Mutations in a minibinder against a flavodoxin-like protein

The target was a bacterial flavodoxin-like domain-containing protein.

Target sequence: MNRTLIVYFSYQGHTRQVAEQLQKATGGTLFEIKAAEAYPSDYESCVARAKKEVREGRWPELAEHCKDIASYDTILLGTPNWFNTLAPPVAAFLASNDFSGKTIAAFCTHGGGGLGRITGDVRKLGTGATVLSSLEVYGRDAADAGRRIDAWLSANDLNRR

Starting binder sequence: SEEEEREKLTKELLKLLRKLAPEEKDFEHMKGEMQDLLENLDAEEMRRFLKQFKEFFEEQMKKGASSKERREGFKQFLMDFQDM

Structure prediction before any mutation:
């Protein structure tokens, strides 16, 4: 039996919306990545912190770790597009775990930036994983992404049903 | 070449930004914010950014946006292009 973990970081809620729809479609277990120190709600402060973290490759400490990650075969990894790549908490999650023998498929929310370097950075940081094609969804479309989700799951043979 | 295309796209973006933000203080601040994002984009991604920035620019001009509205709208545009 293939066990699926849906692990994601969300700042504006769009990535969470996609993750919740993925949970309905796959029956996977949801796990929200949170930085130990929350990002400021003030845009300029959030940008300044995130830009420095991305530029320096020095990711935040995470509030919680997924204790049972070893029991999952498939990781659906959700991130907003931040500076053309993974949000720093998602990078921290990847860097802090061993994915040997696991499959990762990333999903991304954005407003026009697309995937950027997300797939490549998942391959770089997700040590040992088989990395499948990534899904991109406009944040404004996140609540109604079902058709794109179903097509993506089918193309990657990840459909529960 | 990729570098030549990126330079061409940057020049076009800055021309539009100058029209959006004619005051020097606004232009220099918004230019800095734009360039921080652009340094992470390849030419294809910059073409996509330019297309959306043109739409944003035309919307601001059509509605007669004030300088304050343009600054606030531009910050929102950059947030929206990403998912911040």
């Amino acid at each position: 039996m293939n066990r699926t973990l849906i692990v994601y970081f969300s700042y504006q809620g769009h990535t969470r919306q996609v993750a919740e729809q993925l949970q309905k479609a796959t029956g996977g277990t949801l796990f929200e990545i949170k930085a130990a120190e929350a990002y400021p709600s003030d845009y300029e402060s959030c940008v300044a912190r995130a830009k420095k973290e991305v530029r320096e490759g020095r990711w935040p400490e995470l509030a919680e770790h997924c204790k049972d990650i070893a029991s999952y075969d498939t990781i659906l990894l959700g991130t907003p597009n931040w500076f053309n790549t993974l949000a720093p908490p998602v990078a921290a999650f990847l860097a802090s775990n061993d994915f040997s023998g696991k499959t990762i498929a990333a999903f991304c929310t954005h407003g026009g930036g697309g995937l950027g370097r997300i797939t490549g950075d998942v391959r770089k940081l997700g040590t040992g994983a088989t990395v499948l094609s990534s899904l991109e969804v406009y944040g404004r479309d996140a609540a109604d992404a079902g058709r794109r989700i179903d097509a993506w799951l089918s193309a990657n043979d990840l459909n529960r049903r | 070449s990729e570098e030549e295309e990126r330079e061409k796209l940057t020049k076009e973006l800055l021309k539009l930004l100058r029209k959006l933000a004619p005051e020097e203080k606004d232009f220099e601040h918004m230019k800095g914010e734009m360039q921080d994002l652009l340094e992470n984009l390849d030419a294809e991604e910059m073409r996509r950014f330019l297309k959306q920035f043109k739409e944003f620019f035309e919307e601001q001009m059509k509605k007669g946006a004030s300088s304050k509205e343009r600054r606030e709208g531009f910050k929102q545009f950059l947030m929206d292009f990403q998912d911040m």

All structures and binding effects described here were computed, and none was measured.

In the first trial, the binder carrying E45H was predicted to bind about as well as the starting design, which remained the parent sequence. E45, in binder helix 3, had hydrogen bonded to target N84, whereas histidine lay against target G113. Other contacts formed and broke, and the exchanges apparently balanced out.

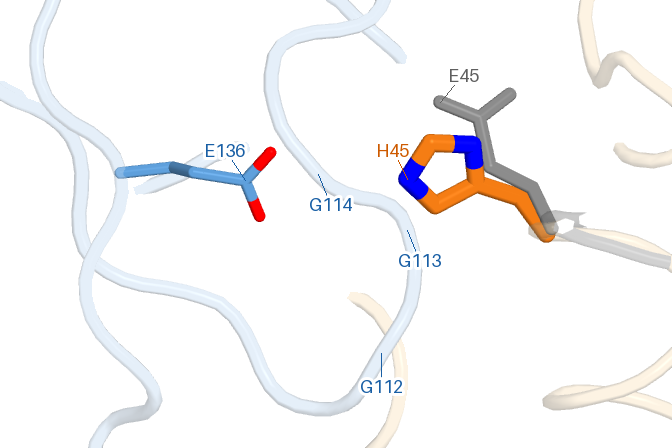
E45H near target G112, G113 and G114, with the old binder laid onto the new pose, the old side chain gray, the new one orange and target residues blue. Throughout, dashed lines are the polar contacts of just the one model drawn; the text counts only contacts that most of the models share.

The predicted affinity conferred by F81I trailed that of the parent sequence. F81, in binder helix 4, had made backbone hydrogen bonds with target G111, G112 and G113 and rested against the latter two. The variant could not be placed reliably, but a flat ring plausibly suited this exposed glycine backbone better than branched isoleucine.

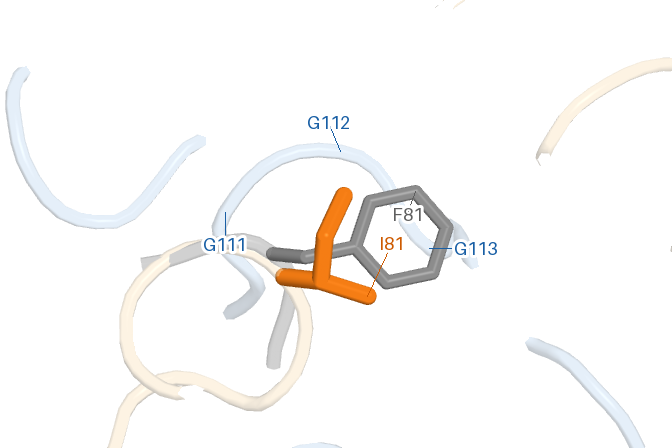
F81I beside target G111, G112 and G113.

As a result of D83Q, much predicted affinity was lost. D83, in the binder's tail, had hydrogen bonded to target H14 and T109 while nestling against P80 and H110. No dependable pose emerged for the variant. Glutamine is longer and uncharged, and either difference could have spoiled the fit.

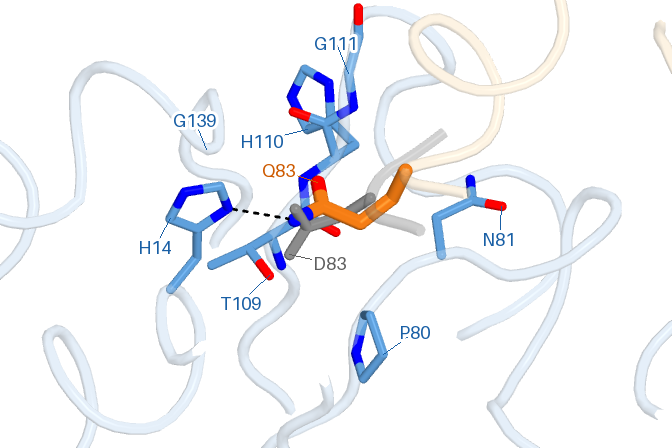
D83Q among target H14, P80, T109 and H110.

With F81T, the modelled affinity of the binder fell. The variant's position on the target was uncertain, so its contacts could not be compared. Polar threonine and nonpolar isoleucine both branch close to the backbone and lack a ring, suggesting that shape mattered at the target's glycine loop.

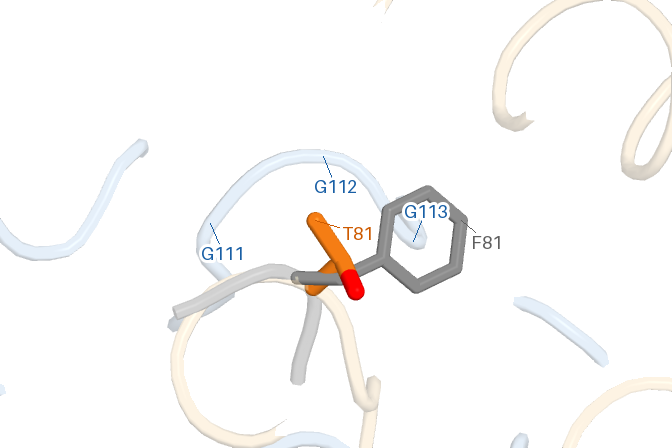
F81T near target G111, G112 and G113, with the variant laid onto the earlier design's pose.

The N40F variant was set against the parent sequence, and its predicted binding was superior. N40, in binder helix 2, had offered only a backbone hydrogen bond to target N84. Phenylalanine kept that bond, added another from its backbone to target R117, and packed against target K51, V54, R55 and F83. The ring probably helped by covering a nonpolar patch that included the hydrocarbon stems of the lysine and arginine. N40F was carried forward.

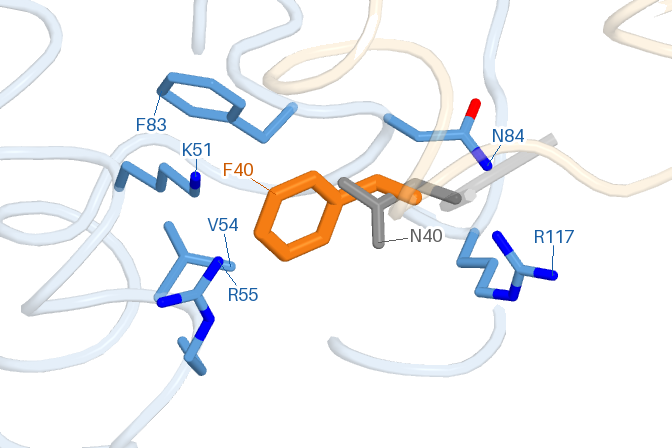
N40F with target K51, V54, R55, F83, N84 and R117.

As for L41M, computed binding was essentially unaffected, and the mutation was not kept. L41, in the loop after binder helix 2, had leaned on target N84, which the more flexible methionine only grazed. Binder E45 gained packing against N84, perhaps compensating.

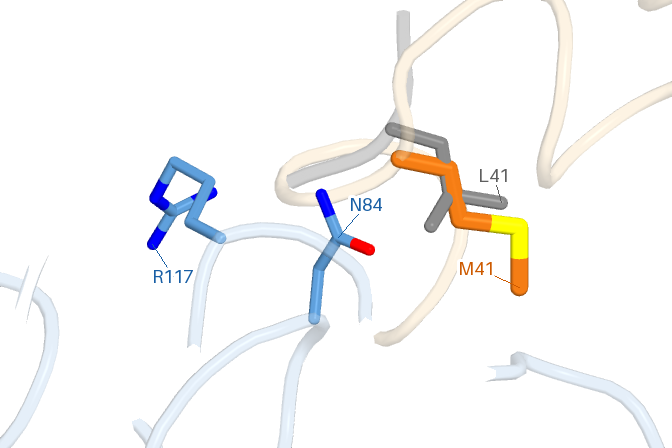
L41M near target N84 and R117.

The binder carrying D42I roughly matched the parent sequence in predicted binding. Neither residue at this binder loop position held a lasting contact with the target in this comparison, which may explain why replacing a charge with hydrocarbon mattered little. Aspartate was retained.

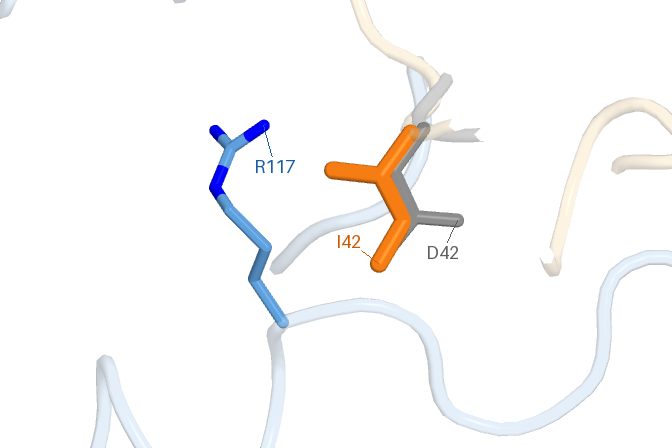
D42I near target R117.

The affinity expected from F40K trailed that of the parent sequence by a wide margin. The mutation removed the ring that had covered target V54 and F83, and the variant had no reliable pose. Lysine would also bring positive charge toward target K51 and R55, so repulsion may have compounded the lost packing.

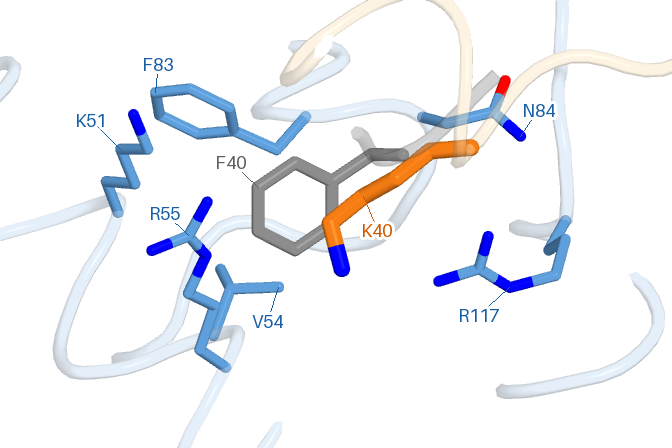
F40K with target K51, V54, R55 and F83.

As a result of D36Q, predicted affinity was lost. D36, in binder helix 2, had packed against target K51 and formed a salt bridge with it. Neutral glutamine merely brushed target K51 and F83, suggesting that the close fit of the charged pair had been useful.

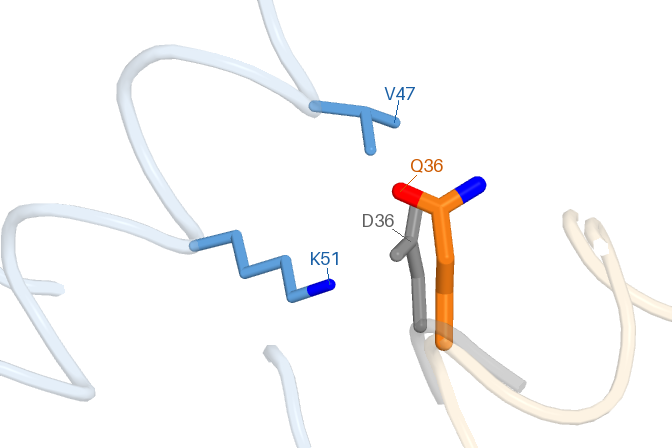
D36Q beside target V47 and K51.

With E33L, the computed affinity rose. E33, in binder helix 2, had placed its negative charge near that of target E44. Leucine packed against E44 instead, presumably relieving the repulsion. In binder helix 4, K75 also gained packing against target E44, while L78 and Q82 made new contacts with target Y43. E33L joined N40F in the parent sequence.

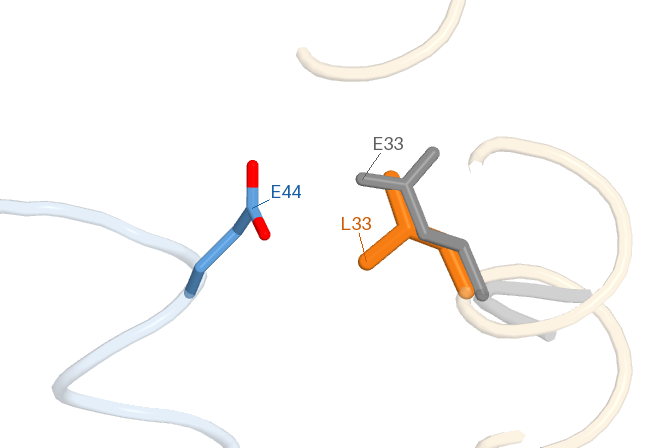
E33L beside target E44.

When the M84L variant was compared with the parent sequence, its predicted binding was far inferior. At the binder's C-terminus, both residues made a backbone hydrogen bond to target Q12 and sat among target Y43, C46, V47, W82 and F83, so these contacts did not explain the drop. Binder L78 and Q82 did lose their contacts with target Y43, hinting that branched leucine was harder to accommodate than flexible methionine.

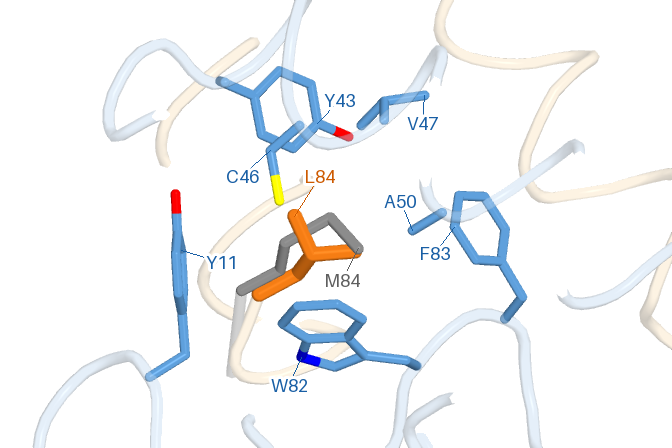
M84L among target Y43, C46, V47, W82 and F83.

In the case of Q82L, modelled binding suffered greatly. Q82, in binder helix 4, had hydrogen bonded to target Y43 and the backbone of target F83. Leucine lay against target W82 and F83 but could supply neither bond, and neighboring binder D83 lost its backbone hydrogen bond to target W82. The added nonpolar contact seemed a poor substitute for this polar network.

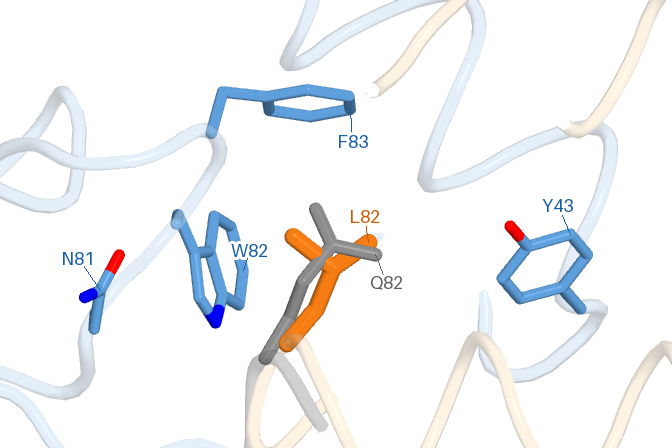
Q82L with target Y43, N81, W82 and F83.

The binder carrying F40K, now alongside E33L, was predicted to underperform the parent sequence severely. It adopted a different pose, in which lysine had no persistent target contact to replace the ring's packing against target K51, V54, R55 and F83. Lysine thus appeared unsuited to this patch in either background.

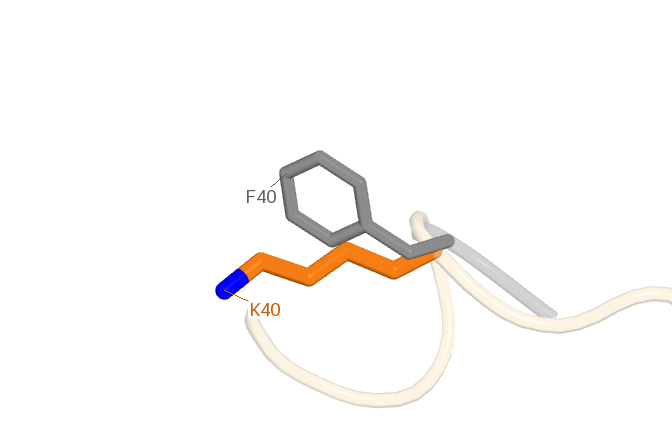
F40K with the old binder laid onto the new pose and no target residue near enough to draw.

The computed affinity conferred by D36P fell short of that of the parent sequence. Proline touched target V47 and K51, as aspartate did in this background, but could not form the salt bridge to K51. Lacking a backbone amide hydrogen, it may also have disturbed binder helix 2, where H29 lost its hydrogen bond to target E44.

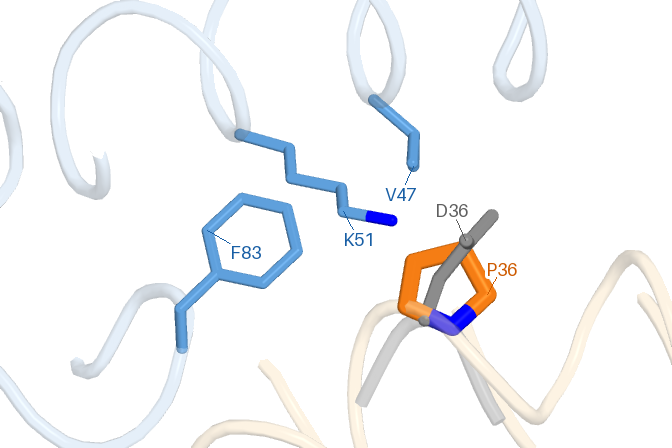
D36P near target V47, K51 and F83.

D36E resulted in a large loss of predicted affinity. Glutamate preserved the charge and still touched target K51, yet gave up both the salt bridge and the packing against target V47. Its extra methylene probably put the carboxylate out of position, although the contacts did not explain why it fared worse than glutamine or proline.

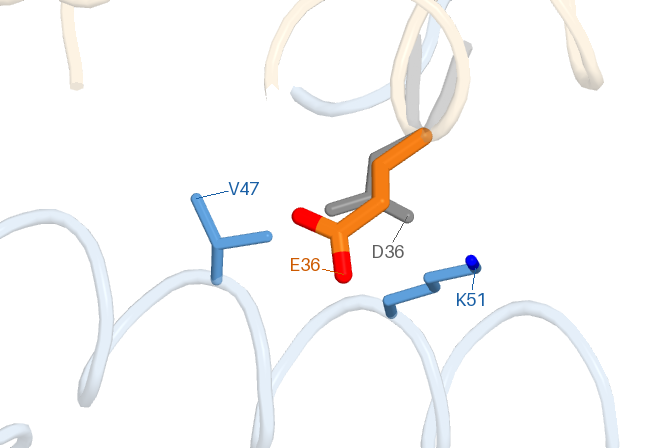
D36E beside target V47 and K51.

With F81Y, the expected affinity rose. Like phenylalanine, tyrosine rested on target G112 and G113 and made a backbone hydrogen bond with target G111, consistent with a preference for a ring here. No bond to the new hydroxyl was seen, so the benefit may have been indirect: binder E45 gained a salt bridge to target R117, and binder R48 settled against target G113. F81Y entered the parent sequence.

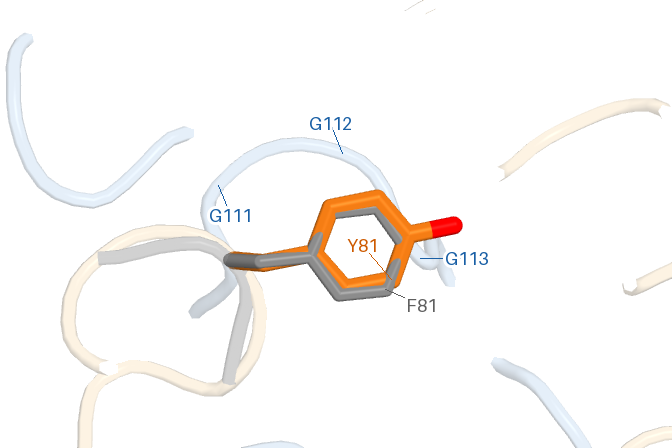
F81Y beside target G111, G112 and G113.

The E39W variant was set against the parent sequence, and its predicted binding was about the same. E39, in binder helix 2, had formed salt bridges with target K51 and R55. Tryptophan instead lay against R55, while binder L37 gained contact with target F83. The new packing may have offset the lost charge pairs, and the mutation was not kept.

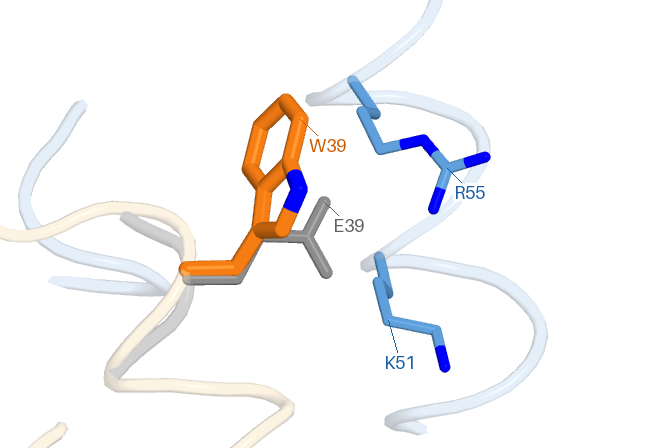
E39W near target K51 and R55.

The best design overall was E33L/N40F/F81Y. It had a confidently modelled interface and was predicted to bind far better than the starting binder.

Final binder sequence: SEEEEREKLTKELLKLLRKLAPEEKDFEHMKGLMQDLLEFLDAEEMRRFLKQFKEFFEEQMKKGASSKERREGFKQFLMDYQDM

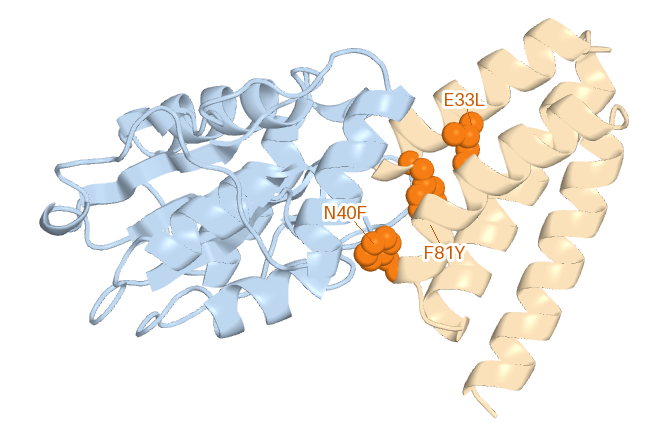
The whole final complex, with the target pale blue, the binder pale orange and the side chains that differ from the start as orange spheres.

The predictions favored a binder anchored by its C-terminal residues and by helix 2. At the C-terminus, they called for an aromatic ring at position 81, preferably tyrosine, against the target's glycine loop, and glutamine at 82 to hydrogen bond with target Y43 and F83. They also favored aspartate at 83 for target H14 and T109, and methionine at 84 for the target's largely aromatic pocket. Along helix 2, they preferred leucine at 33 beside target E44, a short acidic side chain at 36 to pair with target K51, and phenylalanine at 40 over target V54 and F83.

Binder positions 39, 41, 42 and 45 each tolerated the one substitution tried. The predictions argued against an acid at 33, lysine at 40, proline or glutamine at 36, isoleucine or threonine at 81, and giving up the native hydrogen bonding groups at 82 and 83. Even the conservative mutations D36E and M84L carried large predicted costs, suggesting that this target required a close match in side-chain length and shape as well as chemistry.